User: Which surface of pseudoazurin does this antibody Fv cover?

Target: MLNKGAAGAMVFEPSFTKIAPGDTITFVPTDKSHNVEAFKGLIPEGATQFKSKPNEQVQIKFDAPGAYVIKCTPHVAMGMVALVQVGDAPANLEAIKTAELPNMVRKRLDADIAKITQ

Starting Fv: VH: QVQLVQSGAEVKKPGASVKVSCKGSGYTFTDYDIHWVRQAPGQRLEWIGEIDPLVLTTKYNQKFKGRVTLTVDISASTAYMELSSLRSEDTAVYYCARFGLNETQPIGFDIWGQGTLVTVSS VL: DVVMTQSPLSLPVTPGEPASISCRSSQSLLYLGKYEFLNWYLQKPGQSPQLLIYGASNRFSGVPDRFSGSGSGTDFTLKISRVEAEDVGVYYCMQDLLAPYTFGQGTKVEIK

Co-folded model of the target and the binder:
């Protein structure tokens, strides 16, 4: 979680990750004042909601297959989001593609969606 | 000190293309998106599209999709808008604008170019 | 596309008196109960637009405190507490929630 990275201000790096169901991702607060929160409504059905404290390194296990949109709560309006693909062919991808989101979020999320593999 | 400077007025015939330049100075060019907005005589402002000069992604108003191309030359800190298949209805002042940010949110178009009049007449 | 509707479209004012401009969006510009994606611009005669207000109510740097913005969701207001001669021009609201970004029709403020 960075104040500035390759894709601009307020970014996750990498912003897209593909994993298997049951795998764990460690979210590292490289810069201060960031957290990770599951983007409500943009995670797979049955997935566990989560929200870390600011500056907290957390490990999140991703059991439910599908696409997970992750946000930094205080910086979401800046487009600070990540996309985690759990397994193949995420069933909720169309919901994520069509969600009505601020343009800053939409742009960064669409760049990540382009990396989705079937 | 922070400014966007656009190329000069253009007169074009219907069917031609126009390319307007927008040079940024006084700031790190790749830190901010460049948007393009036009204003026909006596009309409201109209958003054309945007380009991220860092990652080179674009988004266009569907009204102009297929006729507009946004590009940048990072080494020259310059953005370009090319509009093809010009019609008389495209006669307008074309602005570039920087999309501003603070630490937590976008702040809108904080810096505007001076505008470039494009006149399309037969 | 989000439709932005301003009222009035023409506003003659006496210097020193207040002015109020309304802007309405066809859908809510409030995100997460917190962020209002509405900006106000002034285009003085012969000039490029200049930013006055962002986030519905935040004055941009260097903007005099006689300008204030208010409202939420779909209804927004720009107020000028005491109009000065330099405030003449066309005022636009703009939404920056959804692309394409869209502007109101403009409100021409002029001295009567």
């Amino acid at each position: 979680m960075l104040n500035k990275g390759a894709a601009g201000a307020m970014v996750f790096e990498p912003s897209f990750t593909k994993i298997a169901p049951g795998d764990t991702i460690t979210f590292v607060p490289t810069d201060k004042s960031h957290n990770v929160e599951a983007f409500k409504g943009l995670i797979p059905e049955g997935a566990t909601q989560f929200k870390s404290k600011p500056n907290e390194q957390v490990q999140i296990k991703f059991d439910a297959p599908g696409a997970y949109v992750i946000k930094c709560t205080p910086h979401v309006a800046m487009g600070m989001v990540a996309l985690v693909q759990v397994g193949d062919a995420p069933a909720n991808l169309e919901a994520i593609k069509t969600a009505e989101l601020p343009n800053m979020v939409r742009k960064r999320l669409d760049a990540d969606i382009a990396k989705i593999t079937q | 000190q922070v400014q966007l400077v656009q190329s000069g007025a253009e007169v074009k015939k219907p069917g031609a293309s126009v390319k307007v330049s927008c040079k940024g100075s006084g700031y790190t060019f790749t830190d901010y998106d460049i948007h393009w907005v036009r204003q026909a005589p006596g009309q409201r402002l109209e958003w054309i599209g945007e380009i991220d000069p860092l990652v080179l992604t674009t988004k266009y108003n569907q009204k102009f999709k297929g006729r507009v191309t946004l590009t940048v030359d990072i080494s020259a800190s310059t953005a370009y808008m090319e509009l093809s298949s010009l019609r008389s209805e495209d006669t307008a002042v074309y602005y570039c604008a920087r999309f501003g940010l603070n630490e937590t949110q976008p702040i809108g178009f904080d810096i505007w170019g001076q505008g470039t009049l494009v006149t399309v007449s037969s | 596309d989000v439709v932005m509707t301003q009222s009035p479209l023409s506003l003659p004012v006496t210097p020193g008196e207040p002015a109020s401009i309304s802007c309405r969006s066809s859908q809510s510009l409030l995100y997460l109960g917190k962020y209002e994606f509405l900006n106000w611009y002034l285009q003085k005669p012969g000039q490029s637009p200049q930013l006055l207000i962002y986030g519905a109510s935040n004055r941009f740097s260097g903007v005099p405190d006689r300008f204030s913005g208010s409202g939420s969701g779909t209804d927004f207001t720009l107020k000028i507490s005491r109009v000065e001669a330099e405030d003449v021009g066309v005022y636009y609201c703009m939404q920056d929630l959804l692309a394409p970004y869209t502007f109101g029709q403009g409100t021409k403020v002029e001295i009567k």

Advisor: It covers a patch of loops and helices centred on target Ala77, Met78, Pro102, Asn103 and Met104, along with Lys107 and the loop from Lys4 to Ala7. Numbering is sequential along each chain and follows no antibody scheme. All structures here are computed, and every effect on binding is predicted from them rather than measured.

User: With the starting Fv as the template, what does heavy Glu103Asp do?

Advisor: It is predicted to be neutral, so the template stays. Glutamate only grazes target Met10, His75 and Met78. The shorter aspartate gains a backbone hydrogen bond to target His75, with no evident benefit.

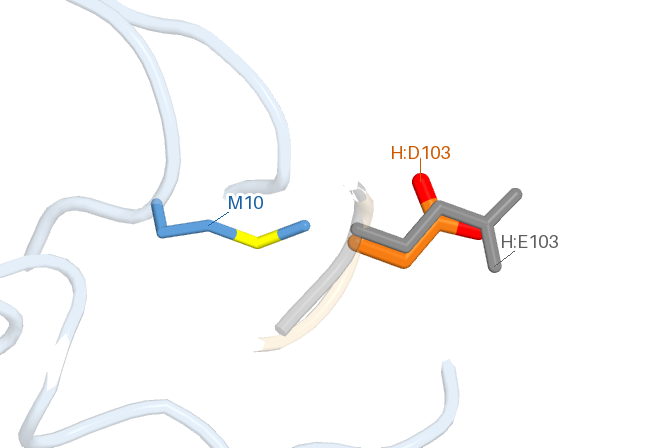
Heavy Glu103Asp is shown near target Met10, with the old side chain gray, the new one orange and the target blue. These views use one predicted model apiece and draw its polar contacts as dashes; the discussion ignores those that don't recur across predictions.

User: What about heavy Glu103Pro/Thr104Glu with light Tyr101Glu?

Advisor: This mutant ranks lower. Both heavy positions remain marginal to the interface. Light Glu101 still hydrogen-bonds to target Asn103 but lacks the tyrosine's packing. Heavy Glu50 also loses its hold on target Asn103 and Lys107, and new polar contacts to those residues apparently fail to compensate. No single substitution can be blamed.

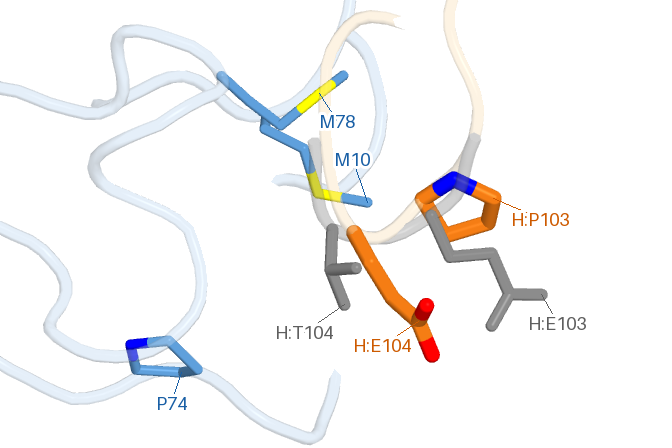
Heavy Glu103Pro/Thr104Glu is shown with target Met10, Pro74 and Met78.

User: And heavy Asn102Phe with light Tyr35Met/Tyr101Ile?

Advisor: The modelled interface deteriorates sharply. In the template, heavy Asn102 skims target Met78, light Tyr35 rests on target Ala77, and light Tyr101 packs against and hydrogen-bonds to target Asn103. Losing both tyrosines may matter, but the mutant cannot be placed reliably, so its contacts are unknown.

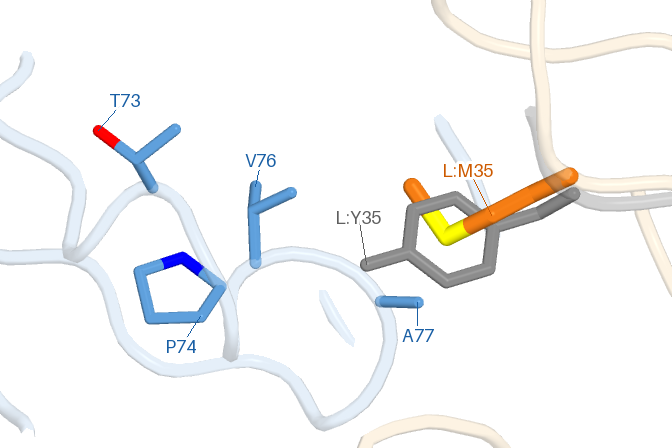
Light Tyr35Met is shown with target Thr73, Pro74, Val76 and Ala77.

User: How does light Tyr31Leu/Tyr35Ile/Tyr101Thr fare?

Advisor: It ranks far lower, with no dependable bound arrangement. The tyrosines lie against target Pro102, Ala77 and Asn103, respectively. Smaller side chains probably cover this surface poorly, though their effects cannot be separated.

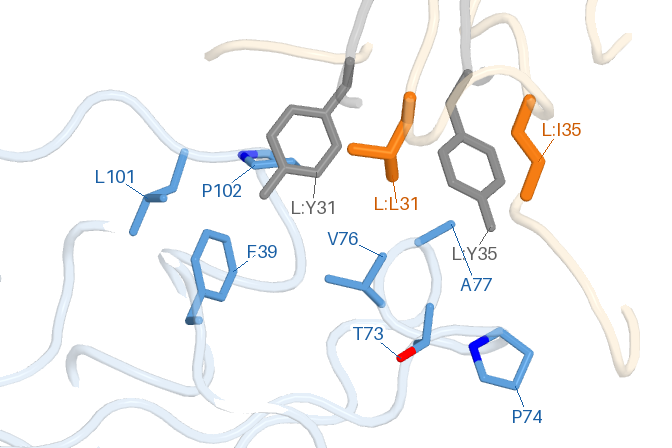
Light Tyr31Leu/Tyr35Ile is shown with target Phe39, Thr73, Pro74, Val76, Ala77, Leu101 and Pro102.

User: What happens with heavy Glu50Asn and light Leu97Tyr/Leu98Asn?

Advisor: The modelled interaction gets weaker. Uncharged heavy Asn50 gives up the salt bridge to target Lys107 and the hydrogen bond to target Asn103, which heavy Lys59 also releases. Light Asn98 loses leucine's packing on target Glu100. These losses seem to outweigh the gains, which include light Tyr97 reaching target Leu101 and heavy Asp52 pairing with target Lys107.

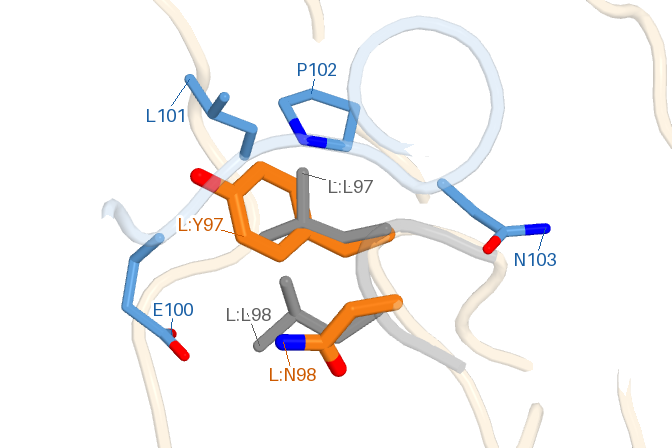
Light Leu97Tyr/Leu98Asn is shown with target Glu100, Leu101, Pro102 and Asn103.

User: And light Phe37Leu alone?

Advisor: It is predicted to be strongly deleterious. Phenylalanine sits against target Pro102, whereas leucine yields no trustworthy model of the complex. Aromatic faces pack well on proline rings, which may be what leucine fails to reproduce.

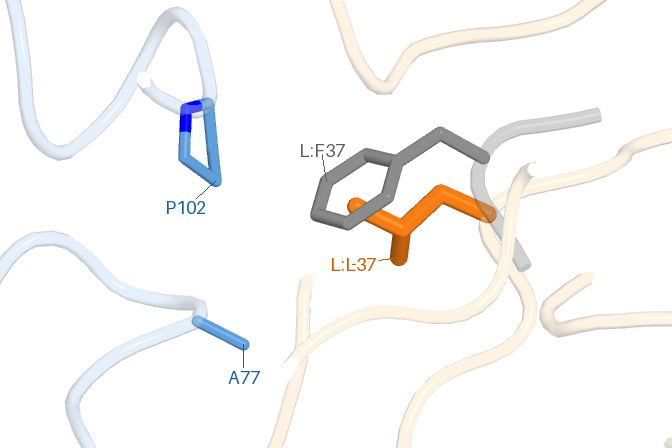
Light Phe37Leu is shown with target Ala77 and Pro102.

User: What does light Tyr31Phe do?

Advisor: The modelled interface improves, and this mutant becomes the template. Tyrosine packs only on target Pro102, while phenylalanine also meets target Phe39 and Val76. Removing the hydroxyl plausibly lets the ring settle among these nonpolar residues.

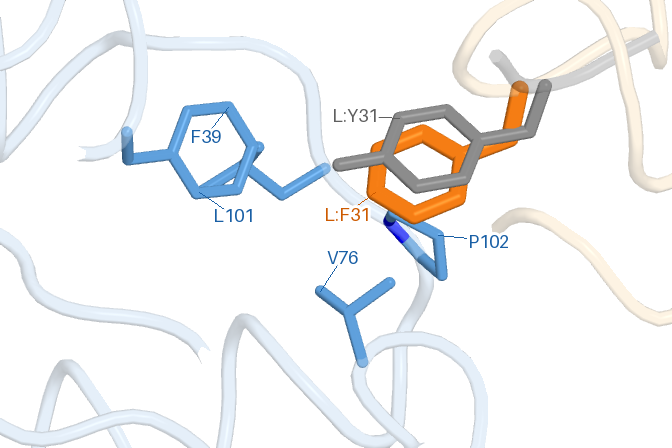
Light Tyr31Phe is shown with target Phe39, Val76, Leu101 and Pro102.

User: How about light Tyr35Trp?

Advisor: It ranks higher and is carried forward. Tryptophan keeps the contact with target Ala77 and extends to Val76, suggesting that its broader ring covers more of this hydrophobic helical surface.

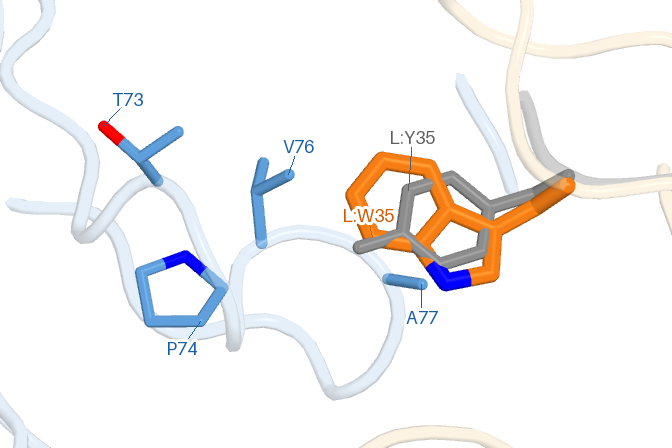
Light Tyr35Trp is shown with target Thr73, Pro74, Val76 and Ala77.

User: And heavy Leu54Phe?

Advisor: The ranking hardly moves, and the template keeps leucine. Phenylalanine adds target Ala6 to the existing Ala7 contact, and heavy Val55 also settles against that Ala7. Extra packing on this loop seems to count for little.

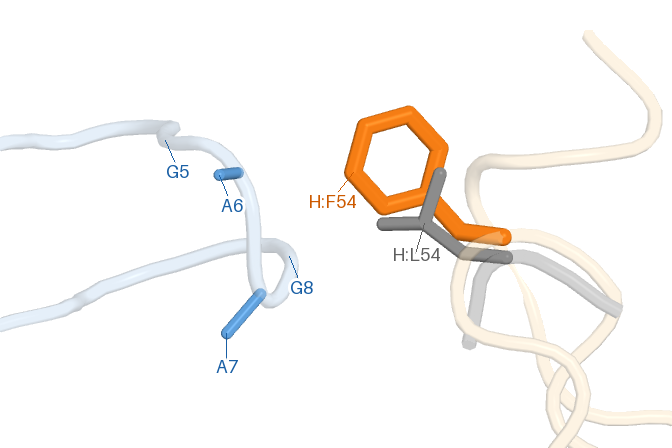
Heavy Leu54Phe is shown with target Gly5, Ala6, Ala7 and Gly8.

User: What is the effect of light Phe37Pro?

Advisor: The modelled interface deteriorates. Packing on target Pro102 disappears, and proline makes no lasting contact in its place. Together with the leucine mutant, this suggests that the position needs the reach and flat face of its aromatic ring.

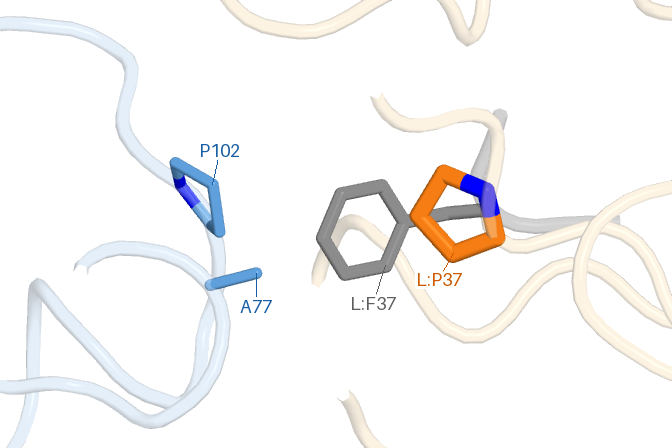
Light Phe37Pro is shown with target Ala77 and Pro102.

User: What about light Leu97His?

Advisor: It is predicted to be neutral and is not kept, although light Phe31 picks up target Val105. Like leucine, histidine rests on target Pro102 and forms a backbone-to-backbone hydrogen bond with target Asn103, which may explain the tolerance.

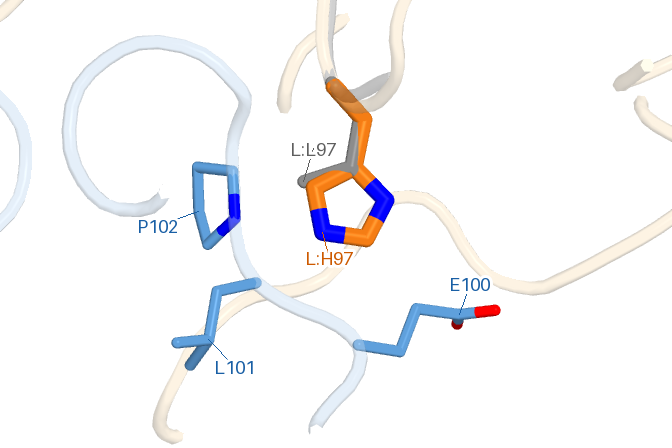
Light Leu97His is shown with target Glu100, Leu101 and Pro102.

User: How does heavy Pro106Met compare?

Advisor: It ranks about level with the template, which stays. Methionine trades proline's contacts with target Ala77 and Met104 for Met78. Light Phe31 gains target Ala77, heavy Phe99 loses target Met104, and heavy Asp52 replaces heavy Glu50 in pairing with target Lys107. The gains and losses appear to cancel.

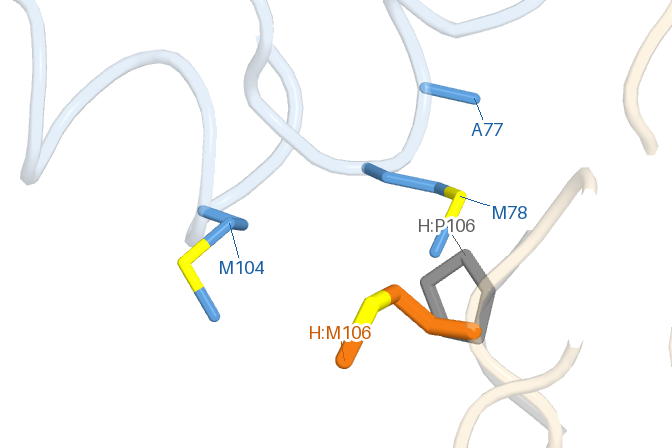
Heavy Pro106Met is shown with target Ala77, Met78 and Met104.

User: And heavy Val55Phe?

Advisor: The modelled interaction is essentially unchanged, so valine remains. Phenylalanine packs against target Ala6 and Ala7, which valine only brushes in this template. However, heavy Leu54 loses target Ala7, so one residue seems merely to take over from its neighbour.

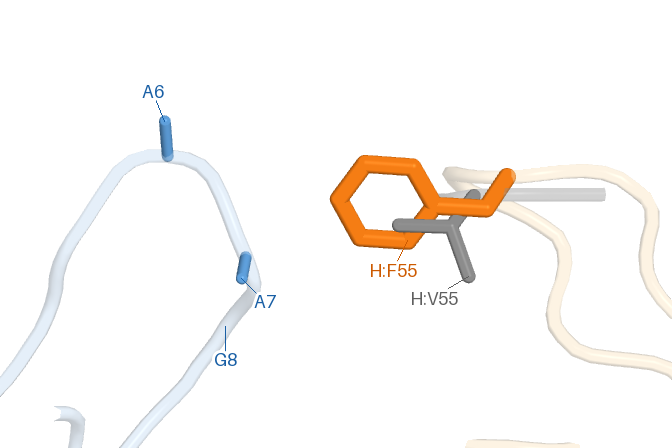
Heavy Val55Phe is shown with target Ala6, Ala7 and Gly8.

User: What happens with heavy Thr104Asp and light Leu97Phe/Tyr101Phe?

Advisor: The combination is predicted to be beneficial and becomes the template. Light Phe97 adds packing on target Leu101 while keeping target Pro102 and the backbone bond to target Asn103. Light Phe101 loses the tyrosine's hydrogen bond but still lies against that asparagine. Heavy Asp104 stays peripheral, like threonine, and a salt bridge to target Lys107 passes from heavy Glu50 to heavy Asp52. The wider packing is a plausible cause, but no mutant isolates it.

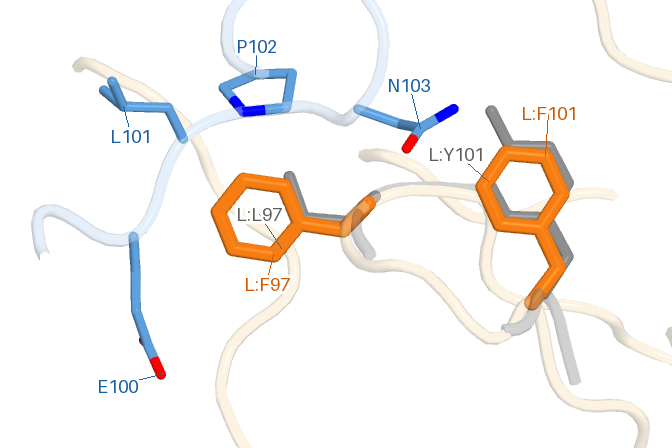
Light Leu97Phe/Tyr101Phe is shown with target Glu100, Leu101, Pro102 and Asn103.

User: What does heavy Leu101Ile do?

Advisor: It ranks about the same and is not adopted. Isoleucine retains leucine's contact with target Met78 and adds Met104. The contacts do not explain why this brings no gain.

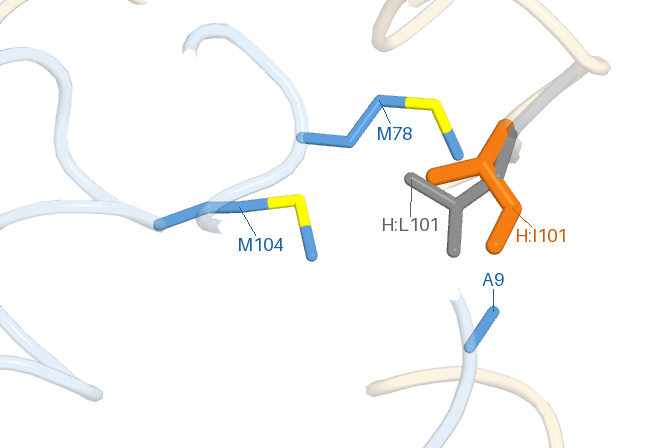
Heavy Leu101Ile is shown with target Ala9, Met78 and Met104.

User: Which design ranks highest overall?

Advisor: The one carrying heavy Thr104Asp and light Tyr31Phe/Tyr35Trp/Leu97Phe/Tyr101Phe. It ranks far above the start, and its interface is predicted with confidence.

Final Fv: VH: QVQLVQSGAEVKKPGASVKVSCKGSGYTFTDYDIHWVRQAPGQRLEWIGEIDPLVLTTKYNQKFKGRVTLTVDISASTAYMELSSLRSEDTAVYYCARFGLNEDQPIGFDIWGQGTLVTVSS VL: DVVMTQSPLSLPVTPGEPASISCRSSQSLLFLGKWEFLNWYLQKPGQSPQLLIYGASNRFSGVPDRFSGSGSGTDFTLKISRVEAEDVGVYYCMQDFLAPFTFGQGTKVEIK

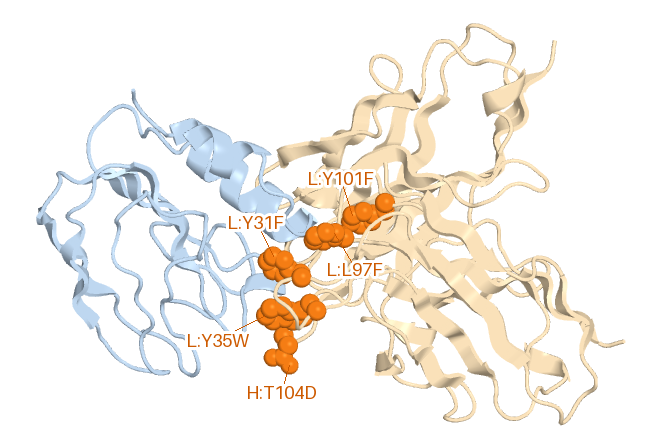
The whole final complex is shown with the target pale blue, the binder pale orange and the side chains that differ from the start as orange spheres.

User: So what does this target want from a binder?

Advisor: The predictions favor light-chain aromatic rings over the nonpolar surface formed by target Phe39, Val76, Ala77, Leu101 and Pro102. Light Phe31, Trp35 and Phe37 have the most direct support. Light Phe97 and Phe101, around target Pro102 and Asn103, are supported only as part of a combination.

On the heavy chain, the favored model has acidic side chains facing lysines: heavy Asp31 meets target Lys4, and heavy Asp33 and Asp52 meet target Lys107. Heavy Glu50 and Lys59 hydrogen-bond to target Asn103, while nonpolar heavy Phe99, Leu101 and Pro106 cover target Met104, Met78 and Ala77.

Extra bulk at heavy 54 or 55 brings no predicted gain. The predictions argue against losing the ring at light 37 and, less certainly because those substitutions come in groups, against nonaromatic residues at light 31, 35 and 101 or asparagine at heavy 50 and light 98.